# Editing a nanobody against a plant beta-galactosidase

The starting design is a nanobody that lays its CDR3 loop along a strand of a rosid beta-galactosidase, whose sequence here may be a single domain. All structures are modelled, so every binding effect is a prediction rather than a measurement.

Target: MSQSPEVRLSCEHGWHIAAINFASFGTPEGKCGTFTPGNCHADMLTIVKKACIGQDGCSIPISAAKLGDPCPGVVKRFVVEALCSE

Starting design: QVQLQESGGGLVQAGGSLTLSCAVSGLTFGPDEEGWFRQAPGKEREFVAAIDSRGNYTYYTDSVKGRFTISRDNAKNTVFLQMNSLKPEDTAVYYCAANEVLPGYVVASKGHMDYWGQGTQVTVSS

Folding the sequences together gives this model.
Amino acid sequence: MSQSPEVRLSCEHGWHIAAINFASFGTPEGKCGTFTPGNCHADMLTIVKKACIGQDGCSIPISAAKLGDPCPGVVKRFVVEALCSE
Amino acid sequence: QVQLQESGGGLVQAGGSLTLSCAVSGLTFGPDEEGWFRQAPGKEREFVAAIDSRGNYTYYTDSVKGRFTISRDNAKNTVFLQMNSLKPEDTAVYYCAANEVLPGYVVASKGHMDYWGQGTQVTVSS
């Protein structure tokens, strides 16, 4: 039995989350600056923007029940990339 | 160019111990997260352990908790996986992996890594 962990964004002191550049639950590919959705993609932009924009940091629970399961039976990953600003 | 070099794999008896090492070079910006994954024949690659460079937190998959310890030597840019009480079920190719984050950005991820090593075989005999 495993628990779904949260993922946490946190900007440096005095900075806040200004934009969400990428948010996906599924099989995203790439690295910071070049993320793209893979074959399995639940778009998390709206959820992450609502929780995080304007905050110093935020937490996103990772649960198929809350996020939806875009591809049952596939090992899924979660990626959020955000820009911090003063 | 980013390079991850695993070492320390081999054949060990059940109940034995091994230490895996991963030397990381070529990152322009320091690592954000480093970790170990493994893949047994015919199975998907699975997460084993990770260390968060920013918070010095460690994470483990349930089947290795209490037996495996991830650690890092920042002076050497080297990540270690101490594997104790090894079982035949731990037999797999073990991969080192690392993330890097661009200035001004933050990334939160689970199960995704930017860079991967070529892997080192660990075989646990009964």
């Amino acid at each position: 039995m495993s628990q779904s962990p949260e993922v946490r964004l946190s900007c440096e002191h005095g900075w806040h989350i200004a934009a969400i550049n990428f948010a996906s639950f599924g099989t995203p590919e790439g690295k910071c600056g070049t993320f793209t959705p893979g074959n399995c993609h639940a778009d998390m932009l709206t959820i992450v923007k609502k929780a995080c924009i304007g905050q110093d940091g935020c937490s996103i629970p990772i649960s198929a029940a809350k996020l939806g399961d875009p591809c049952p039976g596939v090992v899924k990953r979660f990626v959020v990339e955000a820009l911090c600003s003063e | 160019q980013v390079q991850l070099q695993e070492s320390g794999g081999g054949l060990v008896q059940a109940g034995g111990s091994l230490t895996l090492s991963c030397a990381v070079s070529g990152l322009t910006f320091g690592p954000d997260e480093e970790g170990w994954f493994r893949q047994a024949p015919g199975k998907e690659r699975e997460f084993v352990a990770a260390i968060d460079s920013r918070g010095n937190y460690t994470y483990y998959t349930d089947s290795v908790k209490g037996r495996f310890t991830i650690s890092r030597d920042n002076a050497k840019n080297t990540v270690f996986l101490q594997m104790n009480s090894l079982k035949p079920e731990d037999t797999a190719v073990y991969y080192c992996a690392a993330n890097e984050v661009l200035p001004g950005y933050v990334v939160a991820s689970k199960g995704h890594m930017d860079y991967w090593g070529q892997g080192t075989q660990v075989t646990v005999s009964s």

Numbering is sequential along each chain, not an antibody scheme. Binder Gly104, Val106, Ala108 and Lys110 form backbone hydrogen bonds with target Cys84, Ala82, Val80 and Phe78, respectively. Neighbouring binder side chains cover target Cys32, Phe35, Val79 and Glu81. Edits are always to the working design, the best binder so far.

## V101M and A108Y

Problem: Are V101M and A108Y tolerated without loss of predicted affinity?

Solution: No, predicted affinity drops. Binder Val101 grazes target Cys32, while binder Ala108 sits against target Leu9. Tyrosine may crowd the paired strands, but the variant has no reliable pose to confirm this.

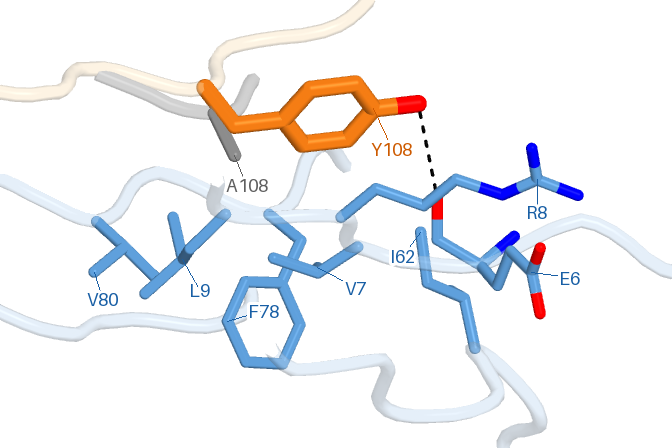
A108Y, with the old side chain gray, the new one orange, and target residues including Val7, Leu9 and Val80 blue. Dashes in these pictures mark polar contacts in a single prediction; the text goes by what most predictions agree on, which may be fewer bonds.

## V106Y and G111D

Problem: True or false: the V106Y, G111D variant is predicted to bind less tightly than the working design.

Solution: True. Binder Val106 nestles among target Leu9, Ala82 and Cys84, where a ring may not fit, and binder Gly111 skims target Arg77. The variant's placement is uncertain, and either edit could be responsible.

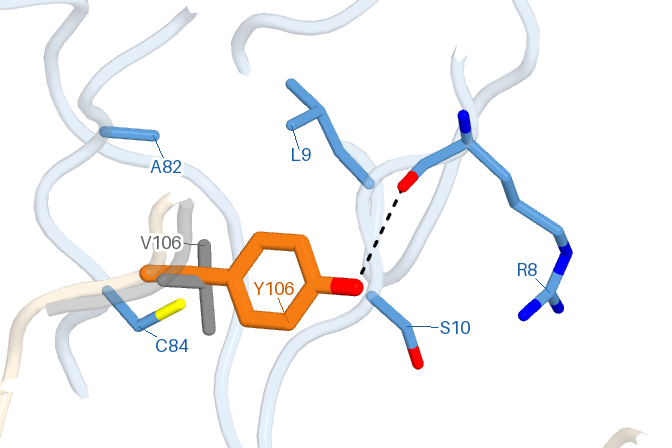
V106Y beside target Leu9, Ala82 and Cys84.

## Y105S and D114Y

Problem: Where does the Y105S, D114Y variant land relative to the working design?

Solution: Below it in predicted binding. Binder Tyr105 covers target Cys32, Glu81 and Leu83, and binder Asp114 leans on target Lys31. Serine would probably cover less, though no dependable pose emerges.

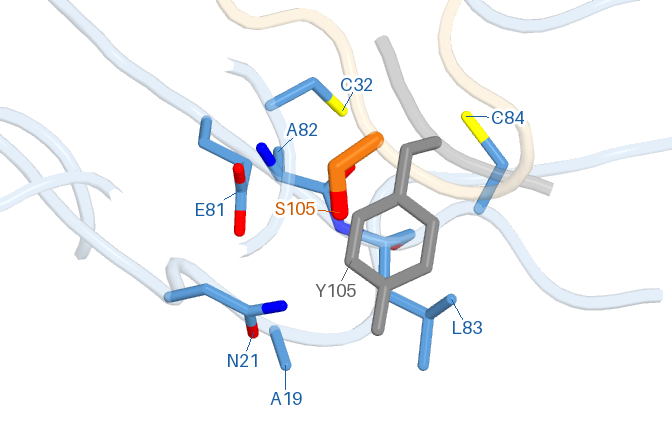
Y105S overlaid on the earlier pose, near target Cys32, Glu81 and Leu83.

## G104D

Problem: Does G104D improve predicted binding, or is it a liability?

Solution: It's a predicted liability. Binder Gly104 pairs with the backbone of target Cys84, whereas the variant cannot be placed reliably. The pairing may need glycine's small size or flexibility.

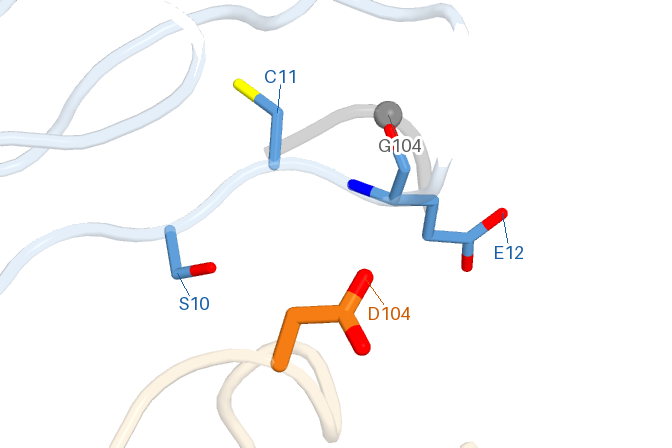
G104D overlaid on the earlier pose, near target Ser10, Cys11 and Glu12.

## V107N, S109T and G111M

Problem: Do V107N, S109T and G111M improve predicted binding?

Solution: No, they make it worse. Binder Val107 touches target Cys32, Phe35 and Glu81, while binder Ser109 and Gly111 lie by target Val79 and Arg77. Polar asparagine may suit valine's largely greasy patch poorly, but the new contacts are unresolved.

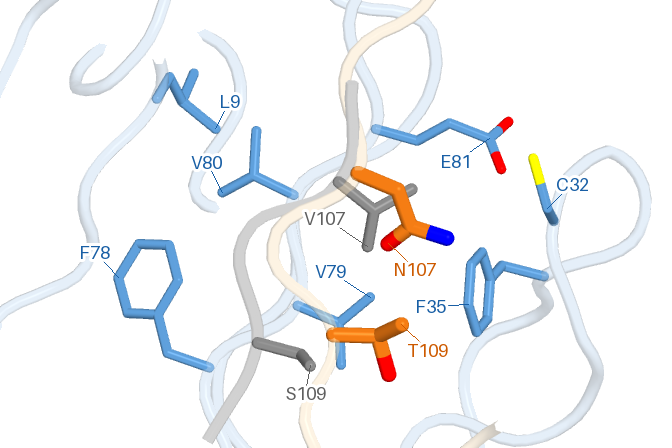
V107N and S109T beside target Cys32, Phe35, Val79 and Glu81.

## V106A

Problem: Is V106A tolerated without loss of predicted affinity?

Solution: Yes, and predicted affinity even improves greatly. Alanine gives up valine's packing against target Leu9, Ala82 and Cys84, meets target Cys11 and keeps the backbone bond to Ala82. Binder Lys110 also gains contact with target Val7. The smaller side chain may let the strands settle together more comfortably. V106A is carried forward.

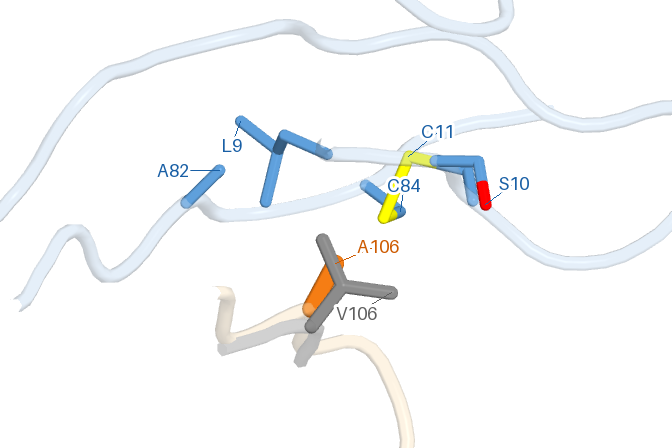
V106A among target Leu9, Cys11, Ala82 and Cys84.

## A108L

Problem: True or false: the A108L variant is predicted to bind less tightly than the working design.

Solution: True. Leucine keeps alanine's contacts and adds target Val7, Arg8 and Phe78. However, binder Ser109 loses target Val79, and binder Lys110 loses target Val7. The added bulk seems to displace its neighbours.

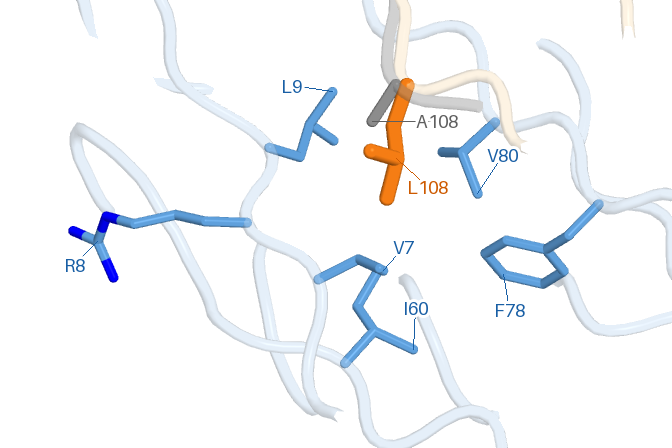
A108L among target Val7, Arg8, Leu9 and Phe78.

## Y105N

Problem: Where does the Y105N variant land relative to the working design?

Solution: Far below it in predicted binding. Tyrosine's packing against target Cys32, Glu81 and Leu83 gives way to glancing contacts. Asparagine is probably too short to span this surface.

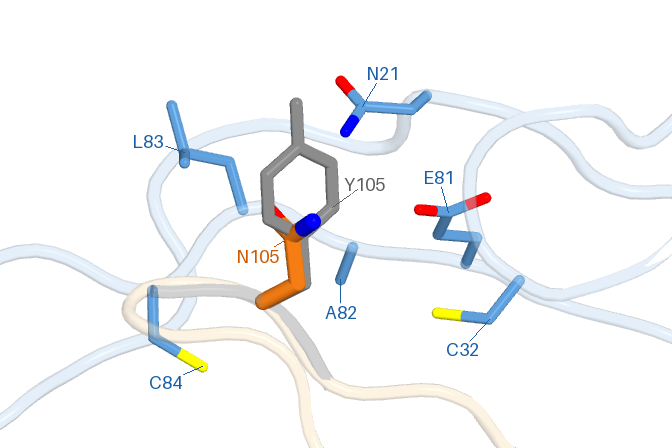
Y105N beside target Asn21, Cys32, Glu81 and Leu83.

## E33K and Y105R

Problem: Do E33K and Y105R improve predicted binding, or are they a liability?

Solution: They improve it. Binder Arg105 loses target Leu83 but still lies against target Cys32 and Glu81, adding a salt bridge to the latter. Binder position 33, in CDR1, has no stable contact before or after. Arginine's reach and charge are a plausible cause, though neither edit is tested alone. Both are carried forward.

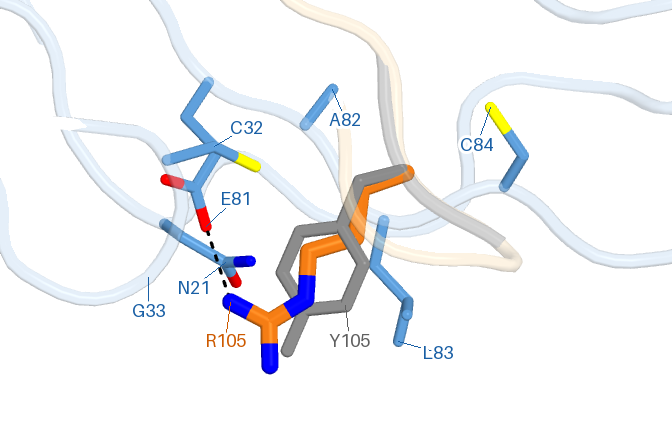
Y105R beside target Cys32, Glu81 and Leu83.

## G104L, A108P and K110R

Problem: Do G104L, A108P and K110R improve predicted binding?

Solution: No, they make it far worse. The original binder residues pair with the backbones of target Cys84, Val80 and Phe78, and the variant finds no convincing pose. Proline lacks an amide hydrogen and could break the pairing, though the other edits may contribute.

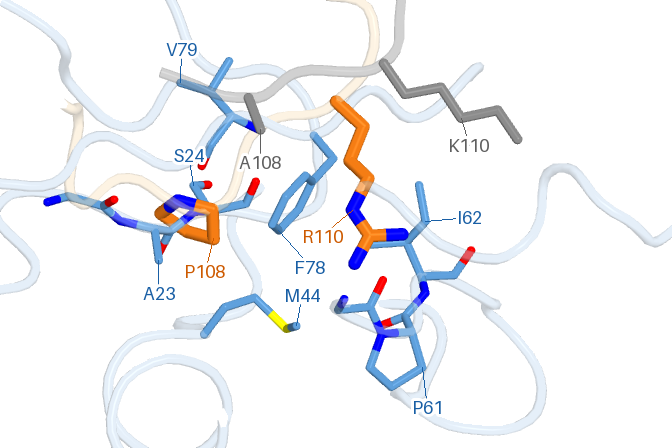
K110R and A108P overlaid on the earlier pose, near target Ile62, Phe78 and Val79.

## K110A, G111W and Y115F

Problem: Are K110A, G111W and Y115F tolerated without loss of predicted affinity?

Solution: No, predicted affinity falls. Binder Ala110 keeps its backbone bond but sheds lysine's contacts with target Ser4, Val7 and Ile62, while binder Trp111 reaches target Ser4, Ile62 and Arg77. Binder Phe115 loosens from target Lys31, and binder His112 leaves target Phe35. The losses apparently outweigh the gains.

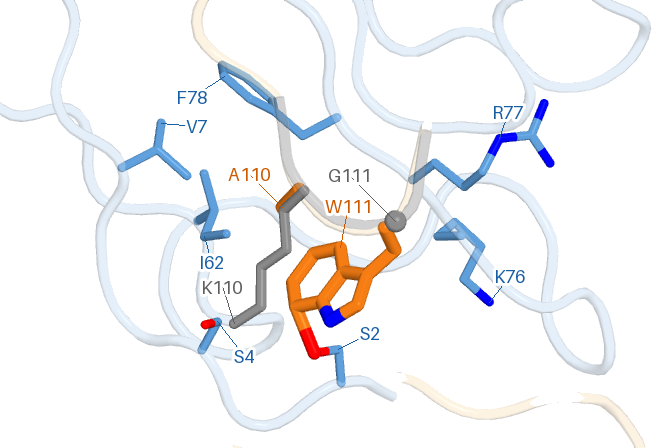
K110A and G111W near target Ser4, Val7, Ile62 and Arg77.

## D114N

Problem: True or false: the D114N variant is predicted to bind less tightly than the working design.

Solution: True. Asparagine stays against target Lys31 and adds a hydrogen bond to the backbone of target Gly30, but binder His112 loses target Phe35. That loss, or removing a negative charge beside lysine, may explain the drop.

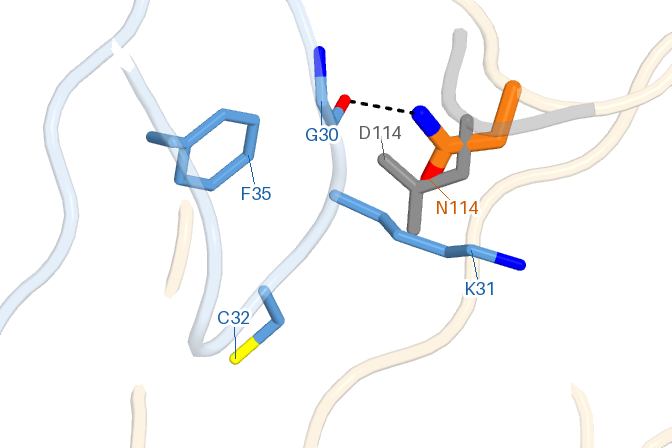
D114N beside target Gly30, Lys31 and Phe35.

## K110L, G111Q and H112L

Problem: Where does the K110L, G111Q, H112L variant land relative to the working design?

Solution: Above it in predicted binding. Binder Leu110 retains only target Val7, losing even the backbone bond to target Phe78. Binder Gln111 rests against target Arg77, which glycine merely brushed. Binder Leu112 drops histidine's bond to target Gly30 but keeps target Glu29, Phe35 and Val79 and adds Arg77.

Elsewhere, binder Lys33, Tyr57 and Tyr59 engage target Arg8. The broader footprint may explain the gain, but no single edit can claim it. All three are carried forward.

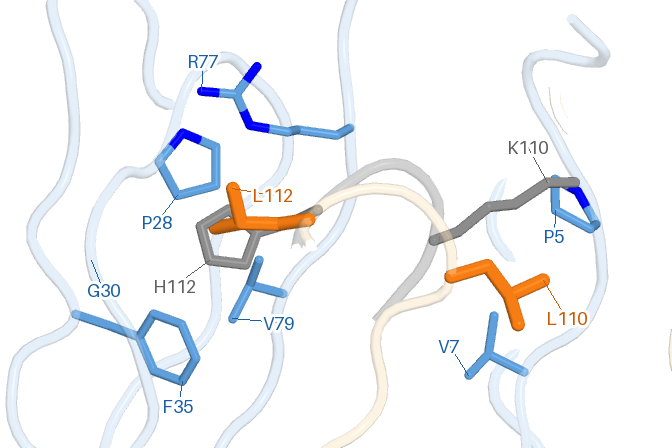
H112L and K110L near target Val7, Phe35, Arg77 and Val79.

## G55I and N99E

Problem: Do G55I and N99E improve predicted binding, or are they a liability?

Solution: They're a large predicted liability. Neither original residue contacts the target steadily. Binder Ile55 now meets target Ser10, and binder Glu99 grazes target Phe35. Binder Ala108 and Leu110 both lose target Val7, suggesting that CDR3 shifts.

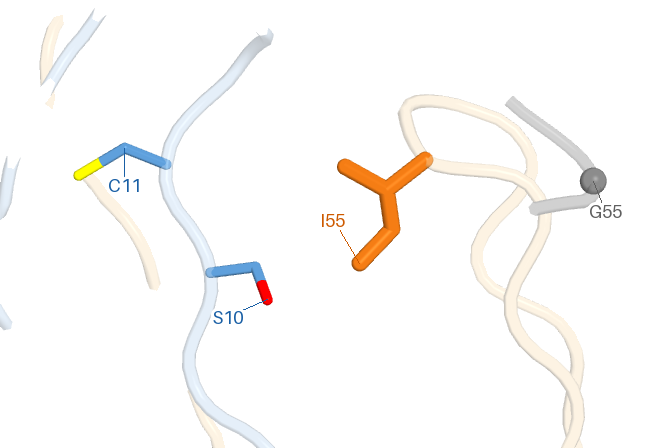
G55I near target Ser10 and Cys11, with the old binder overlaid on the new pose.

## R105Y, A106V and L112Y

Problem: Do R105Y, A106V and L112Y improve predicted binding?

Solution: No, they make it much worse. The reversions remove the salt bridge to target Glu81 and restore bulk beside target Ala82. Binder Tyr112 bonds to the backbone of target Gly30, but binder Lys33, Tyr57 and Tyr59 lose contacts with target Arg8. Undoing earlier gains probably contributes.

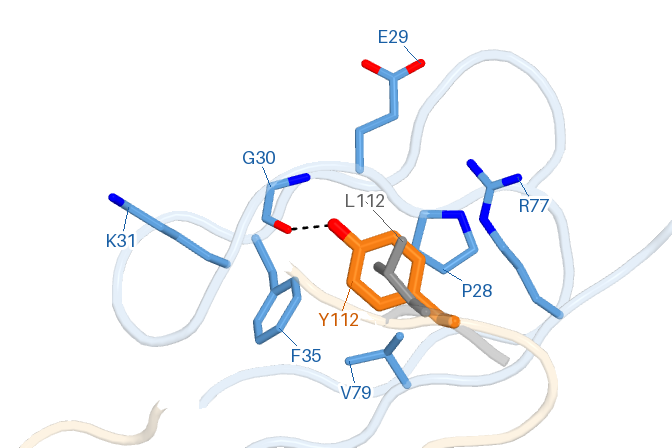
L112Y among target Gly30, Phe35, Arg77 and Val79.

## S53W

Problem: Is S53W tolerated without loss of predicted affinity?

Solution: Yes, with predicted affinity about unchanged. Neither serine nor tryptophan at this CDR2 position touches the target consistently, which probably leaves room for the ring. The edit is not kept.

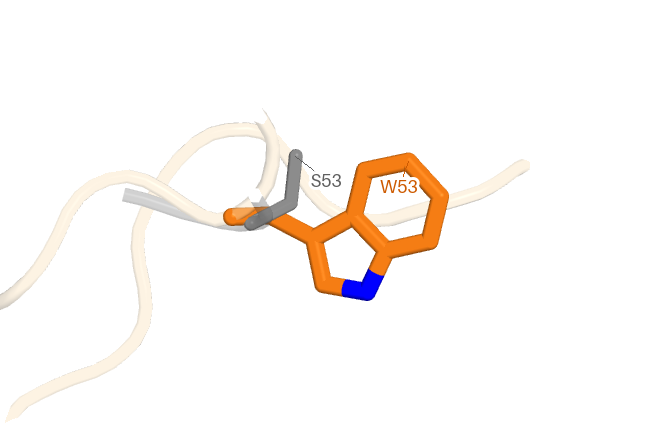
S53W, with no target residue close enough to draw.

## Y57L, E100Y and S109N

Problem: True or false: the Y57L, E100Y, S109N variant is predicted to bind less tightly than the working design.

Solution: True, by a wide margin. Binder Leu57 still touches target Arg8 but lacks tyrosine's hydrogen bond. Binder Asn109 keeps target Val79 but loses serine's bond to the backbone of target Phe78. Binder position 100 skims target Cys32 either way, and binder Leu112 leaves target Phe35 and Val79. These losses may add up.

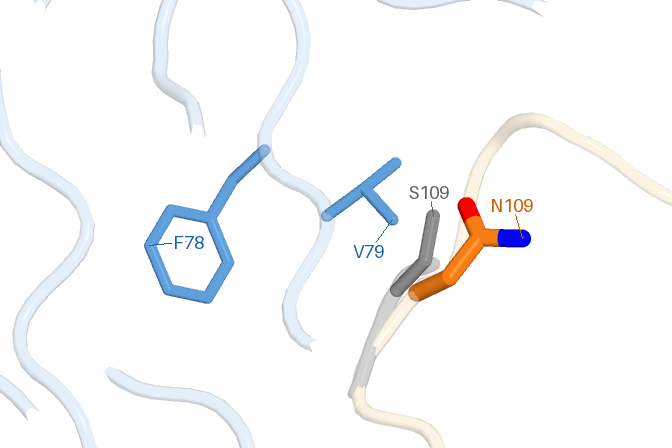
S109N beside target Phe78 and Val79.

## R54T, A106D and Q111V

Problem: Where does the R54T, A106D, Q111V variant land relative to the working design?

Solution: Far below it in predicted binding. Binder Arg54 only brushes the target, binder Gln111 meets target Arg77, and binder Ala106 tucks against target Leu9 and Cys11. Burying aspartate in that nonpolar spot is probably costly, though there is no trustworthy pose to check.

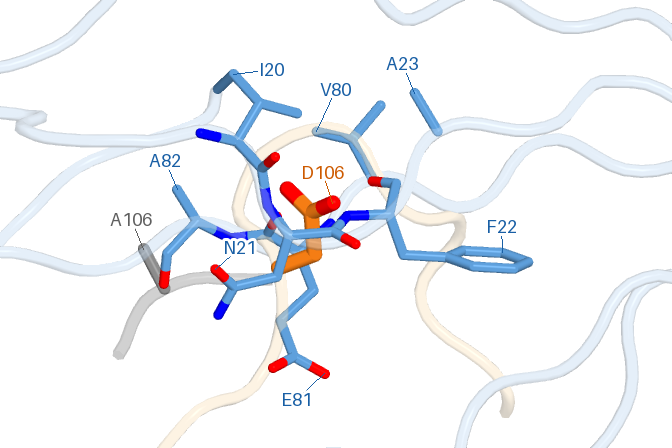
A106D overlaid on the earlier pose, near target Val80, Glu81 and Ala82.

## G55I

Problem: Does G55I alone improve predicted binding, or is it a liability?

Solution: Neither; it's predicted to be roughly neutral. Isoleucine again reaches target Ser10, while binder Lys33 and Ser109 lose hydrogen bonds to the target backbone. This points to N99E, alone or in combination, as the cause of the earlier pair's drop. G55I is not kept.

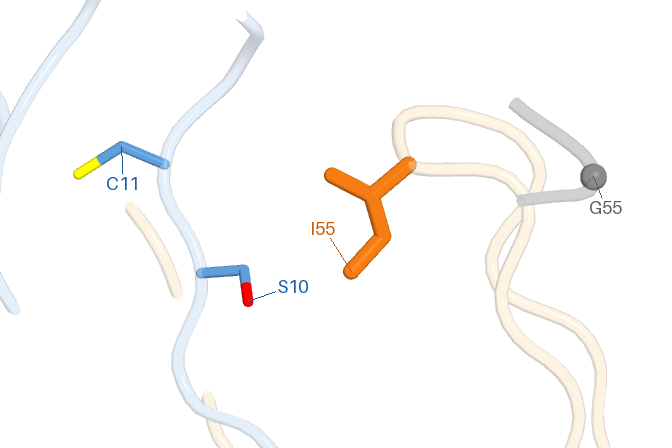
G55I beside target Ser10 and Cys11, with the old binder overlaid on the new pose.

## The final design: E33K, Y105R, V106A, K110L, G111Q and H112L

The best design carries these six edits and is predicted to bind far better than the start, with moderate confidence in its modelled interface.

Final design: QVQLQESGGGLVQAGGSLTLSCAVSGLTFGPDKEGWFRQAPGKEREFVAAIDSRGNYTYYTDSVKGRFTISRDNAKNTVFLQMNSLKPEDTAVYYCAANEVLPGRAVASLQLMDYWGQGTQVTVSS

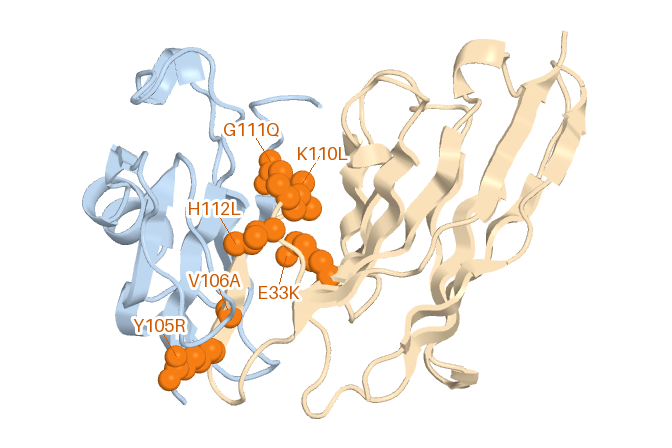
The final complex, with the target pale blue, the binder pale orange and edited side chains as orange spheres.

## What this target wants

The predictions favor a CDR3 that pairs backbone to backbone with the target strand from Phe78 to Cys84. Small binder residues suit that pairing: glycine at 104 and alanine at 106 and 108. Binder position 105 appears to need reach, with arginine also complementing target Glu81.

Around this core, the favored binder has nonpolar Val107 and Leu112 on target Phe35, Leu110 on target Val7, Gln111 on target Arg77, acidic Asp114 by target Lys31, and Ser109 hydrogen-bonded to target Phe78. Binder Lys33, Tyr57 and Tyr59 add hydrogen bonds to target Arg8. Most of these are not tested individually.

The predictions argue against bulk at binder positions 106 and 108, aspartate at 104 and probably 106, a short side chain at 105, neutralizing Asp114, and probably glutamate at 99. An added contact appears worthwhile only if the rest of the loop stays seated.